Substitutions in a nanobody against a MazG-like domain protein

The target is an NTP pyrophosphohydrolase MazG-like domain-containing protein, possibly a single domain of it: MDLKELQEFVDKWIKTIGETDWTRWNYFSRLVEEVGEVGEVLSIKEGHKKHKKPEDFDLEVELGDILFVTSALANKLGYDLNKCFEKVKKKLDSEFGELS

The starting nanobody, numbered sequentially along its chain, is: QVQLQESGGGSVQPGGSLTLSCAASGYRSARRAMGWFRQAPGKENEGVAAIETRTGSTTYADSVKGRFTISRDNAKDTVYLRMNSLKPEDTAIYYCASGRWFSSKFKGYPYWGQGTQVTVSS

Structure prediction before any mutation:
Amino acid sequence: MDLKELQEFVDKWIKTIGETDWTRWNYFSRLVEEVGEVGEVLSIKEGHKKHKKPEDFDLEVELGDILFVTSALANKLGYDLNKCFEKVKKKLDSEFGELS
Amino acid sequence: QVQLQESGGGSVQPGGSLTLSCAASGYRSARRAMGWFRQAPGKENEGVAAIETRTGSTTYADSVKGRFTISRDNAKDTVYLRMNSLKPEDTAIYYCASGRWFSSKFKGYPYWGQGTQVTVSS
Repeated sequence: MDLKELQEFVDKWIKTIGETDWTRWNYFSRLVEEVGEVGEVLSIKEGHKKHKKPEDFDLEVELGDILFVTSALANKLGYDLNKCFEKVKKKLDSEFGELS
Repeated sequence: QVQLQESGGGSVQPGGSLTLSCAASGYRSARRAMGWFRQAPGKENEGVAAIETRTGSTTYADSVKGRFTISRDNAKDTVYLRMNSLKPEDTAIYYCASGRWFSSKFKGYPYWGQGTQVTVSS
């Protein structure tokens, strides 16, 4: 699945099942929450934080949720994630040279 | 994965009050949104109230606005529905449900409890 396919899937899912009234601020707030979830799961899975039921947490799911919400935010703003990352890659290539 | 257990149902006179509870366990990501649905005899399921468990954002069906309040206790993994000014048309089986995505349209709630009966009659 590439970034275009990801954005298309997320757009269809939200229009069919999810919340169509969310603003860009709702998606941003949700993205911050998902980042926090990754931090919590890392702490529990690596033994830095105790939890009664560590099996209730799945790091792969939390990382996938970040991709989902980032795609939803990009869709709401009308941005193509491929173009977003190419801008960053262009800056990196200019600053450090292309990597092999 | 997710287990939901309702309690607090019962019989009450019109104008009375009840509070339903839903104790939740299992995957946290599948319980980011929690809500109450109801099914009256011979009718379709309808969404009643929902809450996003981390932010506290809520939504209500028009038929219950101003009478019902959804709330949460994250320390107990429990969601409540306080029902005031109950009417005979509120008689239904009330189900707790959860999902990963909060919806004001009551969609995307794949996990459900067993239900608890609420009866409002004189």

All structures and binding changes here come from computational prediction, and none is measured.

The binder bearing tyrosine in place of Arg32 is predicted to underperform the starting design. Arg32, in CDR1, forms a salt bridge with target Glu33, despite lying near the positive target Arg30. The tyrosine variant cannot be placed confidently on the target, so the lost charge is only a plausible cause. The start remains the working design.

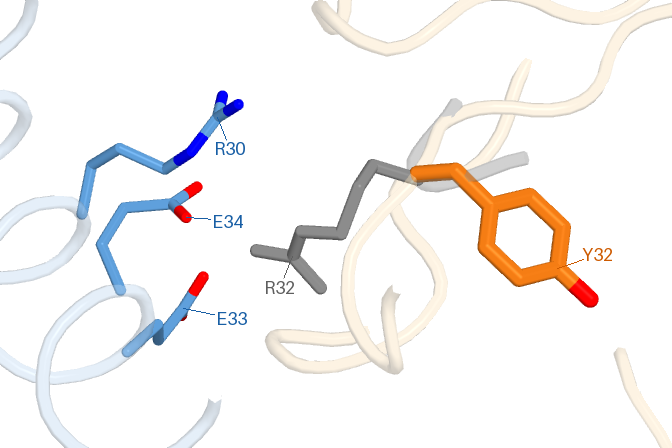
Tyrosine in place of Arg32, laid onto the earlier pose near target Arg30, Glu33 and Glu34, with the old side chain gray, the new one orange and target residues blue. Here and below, any dashes link polar atoms that lie close in one sampled model; the discussion ignores those that don't recur across predictions.

Benchmarked against the working design, a variant with tyrosine in place of Gly26, histidine in place of Arg100 and methionine in place of Trp101 ranks lower for predicted binding. Gly26 only grazes the target, but in CDR3, Arg100 pairs with target Asp65 and Trp101 rests against target Trp13, Trp22, Tyr27 and Phe68. No reliable pose emerges. Disturbing both CDR3 anchors may be responsible, though the substitutions cannot be separated.

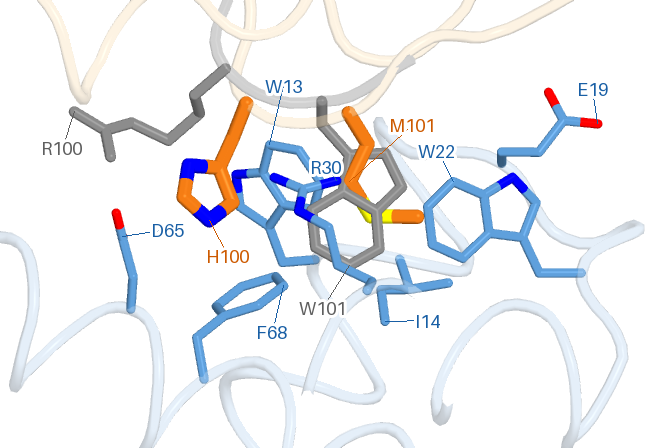
Methionine in place of Trp101 and histidine in place of Arg100, with target Trp13, Trp22, Arg30, Asp65 and Phe68.

With arginine in place of Gly26, glutamate in place of Arg28 and proline in place of Ser29, the modelled interface is plausibly less stable. Originally Arg28 lies against target Phe57, and Ser29 brushes target Glu62 and Asp65. The new pose is uncertain, but glutamate may suit this acidic area poorly, and proline may restrict CDR1.

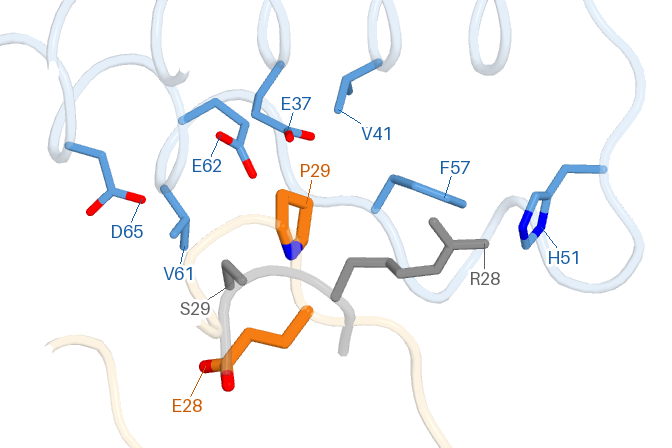
Proline in place of Ser29 and glutamate in place of Arg28, with target Glu37, Phe57, Glu62 and Asp65.

The design bearing lysine in place of Arg32 is expected to perform like the working design. Lysine keeps the salt bridge to target Glu33 and adds one to Glu37, while binder Arg54 and Lys105 lose theirs to target Glu37 and Asp21. The gains and losses may cancel, and the working design is unchanged.

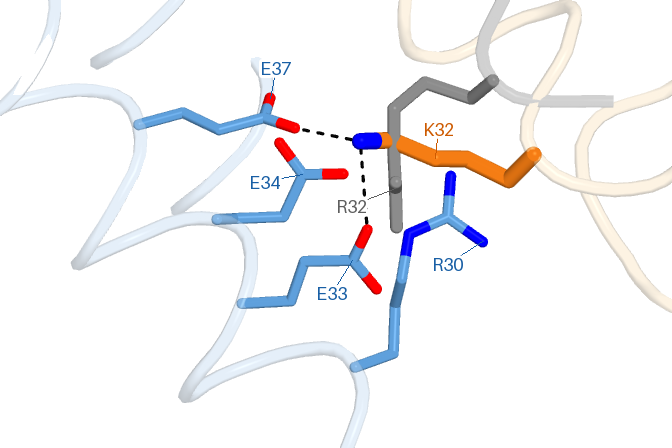
Lysine in place of Arg32, with target Arg30, Glu33, Glu34 and Glu37.

A variant with lysine in place of both Ser29 and Arg32, plus phenylalanine in place of Trp101, ranks higher for predicted binding. Where serine hardly reached the target, Lys29 forms salt bridges with its Glu34, Glu37 and Glu62. Lys32 pairs with target Glu33 and Glu37, and Phe101 stays among the target's aromatic rings. Since Lys32 alone made little difference, the gain probably involves position 29, position 101 or their combination with it. This becomes the working design.

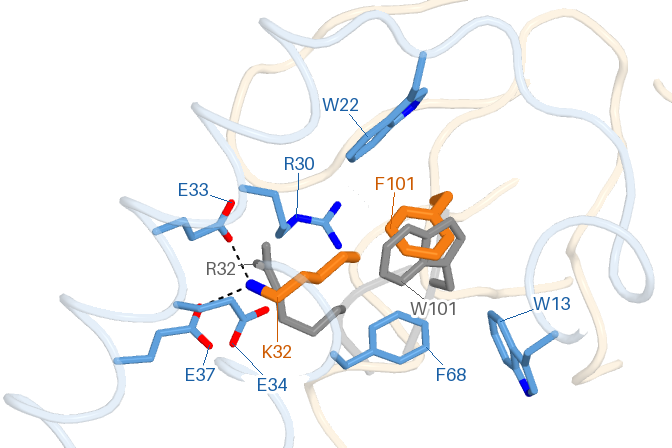
Phenylalanine in place of Trp101 and lysine in place of Arg32, with target Trp13, Trp22, Glu33, Glu37 and Phe68.

After histidine in place of both Lys29 and Ser104, with phenylalanine in place of Glu52, the predicted interface is plausibly less stable. His29 reaches the same acidic cluster, but with hydrogen bonds instead of salt bridges, as expected of a mostly neutral side chain. Phe52, in CDR2, loses the salt bridge to target Arg30, and His104 loses the hydrogen bond to target Asp21. Any of these could contribute.

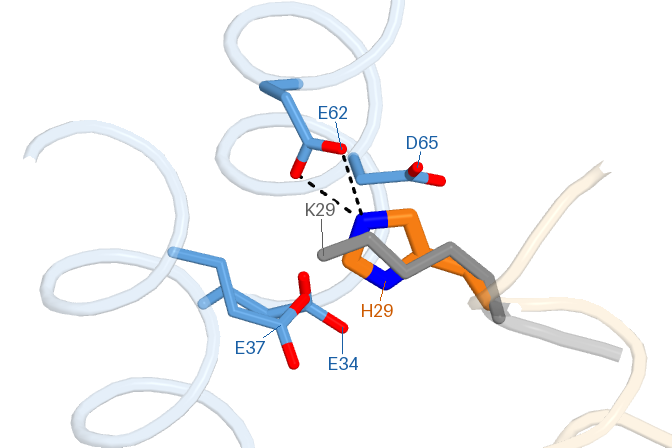
Histidine in place of Lys29, with target Glu34, Glu37, Glu62 and Asp65.

The binder bearing isoleucine in place of Ser57, proline in place of Phe102 and glutamate in place of Phe106 is predicted to outperform the working design. Phe102 made a backbone hydrogen bond to target Trp22, whereas Pro102 packs against that residue and bonds through its backbone to target Thr20. Ile57 just reaches target Asn26, and position 106 has no steady contact either way. Proline may help shape CDR3, but its effect is not isolated. All three are carried forward.

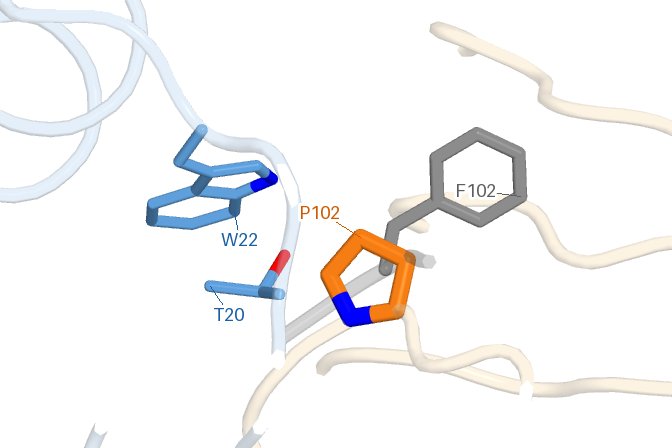
Proline in place of Phe102, with target Thr20 and Trp22.

Against this working design, a variant with arginine in place of Lys32, leucine in place of Ile57 and aspartate in place of Arg100 ranks far lower for predicted binding. Asp100 keeps the backbone hydrogen bond to target Arg30, but puts negative charge beside target Asp65, formerly a salt-bridge partner. Arg32 loses target Glu33 and Glu37, pairing with Glu34 and Asp65, while Leu57 changes little. Repulsion at position 100 is a likely contributor.

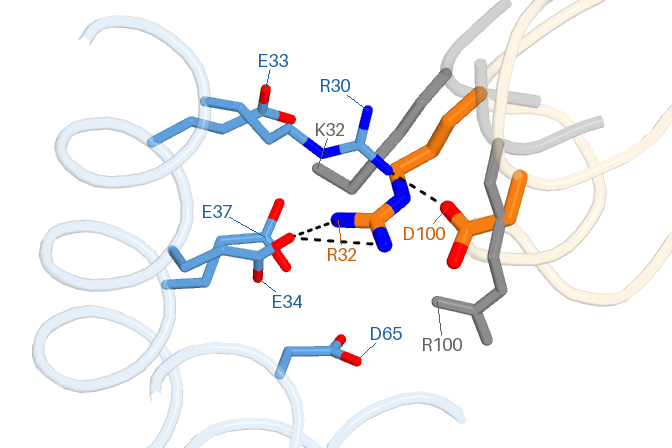
Arginine in place of Lys32 and aspartate in place of Arg100, with target Arg30, Glu33, Glu34, Glu37 and Asp65.

With serine in place of Lys29, arginine in place of Lys32 and glycine in place of Glu106, the modelled interface is plausibly much less stable. Serine is short and uncharged, and gives up the salt bridges to target Glu34, Glu37, Glu62 and Asp65. Arg32 retains a salt bridge only with target Glu34, and position 106 still has no steady contact. The thinner CDR1 charge network probably accounts for much of the drop.

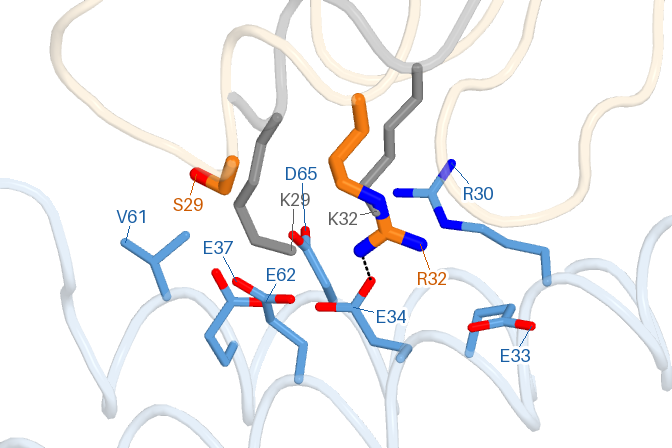
Serine in place of Lys29 and arginine in place of Lys32, with target Arg30, Glu33, Glu34, Glu37, Glu62 and Asp65.

The design bearing aspartate in place of Phe101 is predicted to fall far short of the working design. Phenylalanine packs against target Trp13, Ile14, Thr20, Trp22 and Phe68. Aspartate keeps only Trp22 from that group, although it gains a salt bridge to target Arg30. As the sole substitution, it suggests that a charge pair cannot replace a ring filling this hydrophobic pocket.

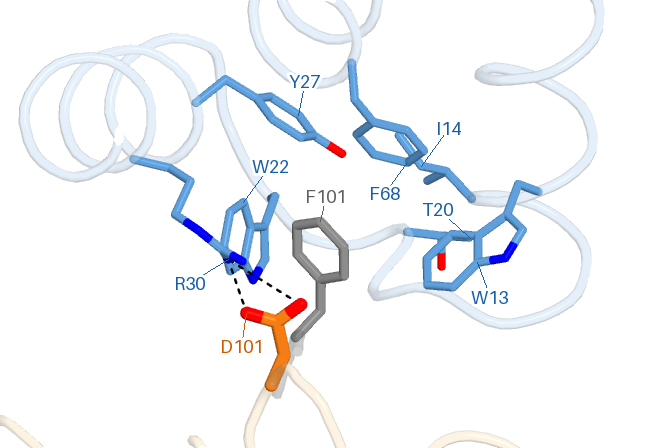
Aspartate in place of Phe101, with target Trp13, Ile14, Thr20, Trp22, Arg30 and Phe68.

A variant with glutamate in place of Tyr27, tyrosine in place of Arg28 and methionine in place of Arg100 ranks far below the working design for predicted binding. Tyr28 trades salt bridges with target Glu37 and Glu62 for a hydrogen bond to Glu33. Met100 gains packing with target Phe68 but loses the Asp65 salt bridge, and position 27 stays peripheral. Removing positive charge while adding negative charge seems a poor match for this acidic face.

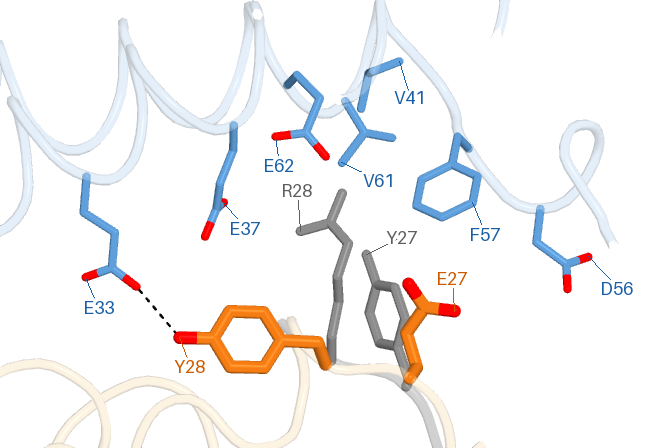
Tyrosine in place of Arg28 and glutamate in place of Tyr27, with target Glu33, Glu37, Asp56, Phe57 and Glu62.

After alanine in place of Gly108, the predicted interface is plausibly as stable as before. Glycine lightly touches target Ile17, and alanine packs against Gly18. There seems to be room for a methyl group but little benefit, so the working design keeps glycine.

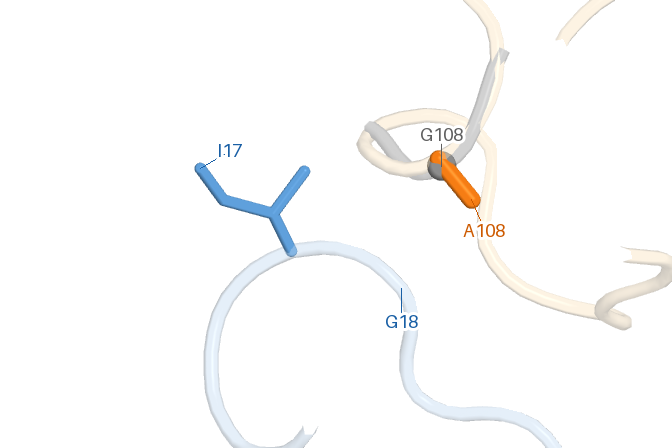
Alanine in place of Gly108, with target Ile17 and Gly18.

The binder bearing leucine in place of Arg28, arginine in place of Lys32 and glutamate in place of Lys107 is expected to underperform the working design by a wide margin. Leu28 loses the salt bridges and the packing against target Phe57. Glu107 loses lysine's hydrogen bond to the backbone of target Thr16 and its packing with Ile17. Arg32 keeps lysine's salt bridges here, which points toward the other substitutions, though it sits near the like charge of target Arg30.

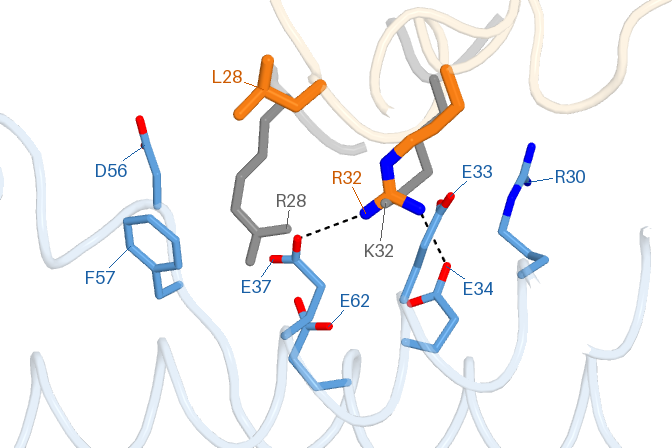
Arginine in place of Lys32 and leucine in place of Arg28, with target Arg30, Glu33, Glu34, Glu37, Phe57 and Glu62.

Benchmarked against the working design, a variant with serine in place of Lys29, arginine in place of Lys32 and proline in place of Lys107 ranks far lower for predicted binding. Ser29 again forms no salt bridges, Arg32 pairs only with target Glu34, and Pro107 cannot donate the hydrogen bond to target Thr16. The repeated drop with Ser29 and Arg32 supports the value of the lysines together, without separating them.

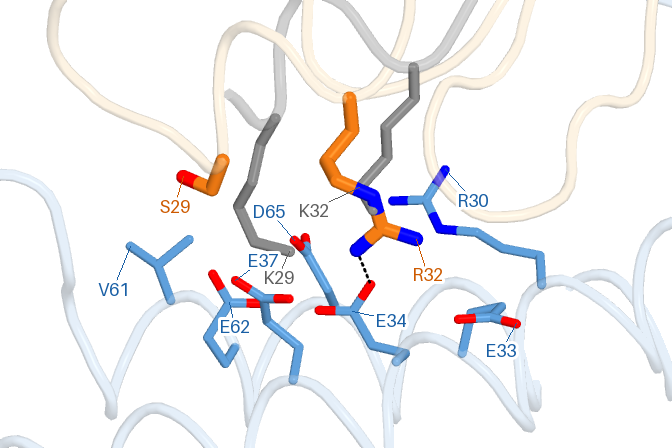
Arginine in place of Lys32 and serine in place of Lys29, with target Arg30, Glu33, Glu34, Glu37, Glu62 and Asp65.

With aspartate in place of Arg54, the modelled interface is plausibly much less stable. Both side chains lie against target Glu33, but aspartate brings negative charge close to it and to Glu37. Nothing else is substituted, so repulsion at this CDR2 position is the likely explanation.

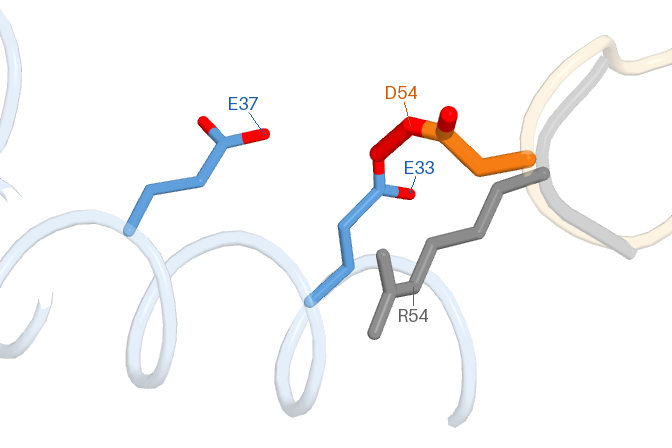
Aspartate in place of Arg54, with target Glu33 and Glu37.

The design bearing alanine in place of Pro110 is predicted to outperform the working design. Neither side chain makes steady contact with the target, so contacts do not explain the gain. Removing proline might let CDR3 settle differently. Ala110 joins the working design.

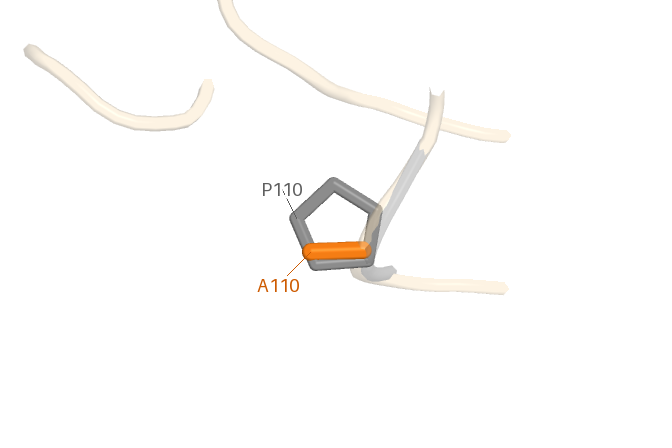
Alanine in place of Pro110, with no target residue close enough to be drawn.

A variant with serine in place of Ala30, isoleucine in place of Lys107 and alanine in place of Gly108 ranks lower for predicted binding. Ile107 preserves packing with target Thr16 and Ile17 but loses the hydrogen bond to Thr16. Ala108 loses the backbone hydrogen bond that glycine now makes with target Ile17, and Ser30, like Ala30, has no steady contact. Alanine at 108 was tolerated earlier, so losing the lysine may matter more, although the background has since changed.

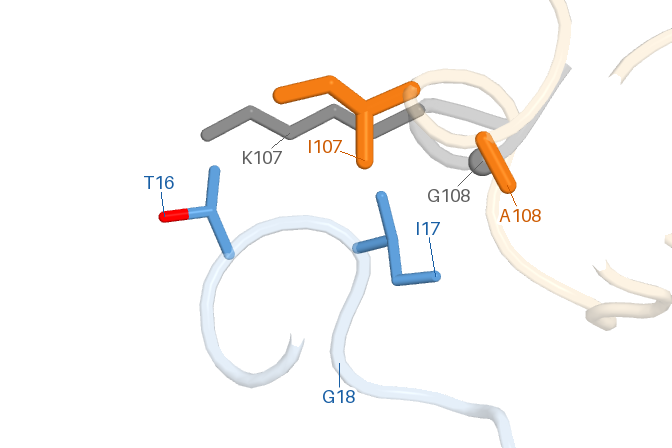
Isoleucine in place of Lys107 and alanine in place of Gly108, with target Thr16, Ile17 and Gly18.

The best design overall carries Lys29, Lys32, Ile57, Phe101, Pro102, Glu106 and Ala110. It ranks far above the start for predicted binding, with a confidently modelled interface, and its sequence is: QVQLQESGGGSVQPGGSLTLSCAASGYRKARKAMGWFRQAPGKENEGVAAIETRTGITTYADSVKGRFTISRDNAKDTVYLRMNSLKPEDTAIYYCASGRFPSSKEKGYAYWGQGTQVTVSS

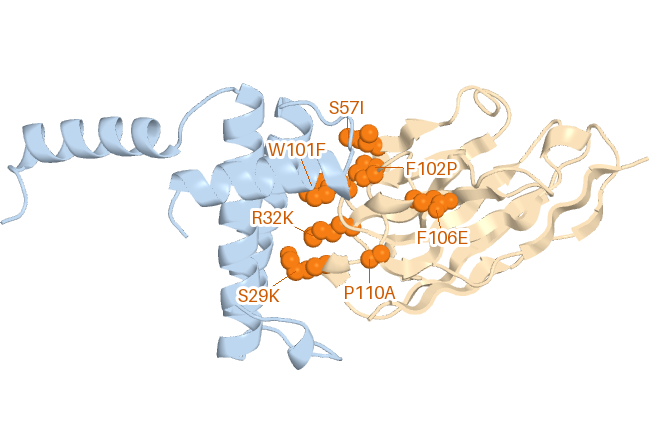
The whole final complex, with the target pale blue, the binder pale orange and side chains that differ from the start as orange spheres.

Against this target, the predictions favor long, positive side chains facing the acidic surface formed by its Glu33, Glu34, Glu37, Glu62 and Asp65. The binder supplies them through Arg28, Lys29, Lys32, Arg54 and Arg100, while its Glu52 pairs with target Arg30. They also favor an aromatic ring at binder position 101, among target Trp13, Trp22 and Phe68. Beside it, binder Pro102, Ser103, Lys107 and Gly108 hydrogen-bond to the target stretch from Thr16 to Thr20, and alanine is preferred to proline at 110 without an evident contact.

The clearest things to avoid, each tested alone, are aspartate at binder positions 54 and 101 and, with an uncertain pose, tyrosine at 32. Designs that remove positive charge at 28, 29, 100 or 107 are also predicted to bind less well, although that evidence comes from combined substitutions.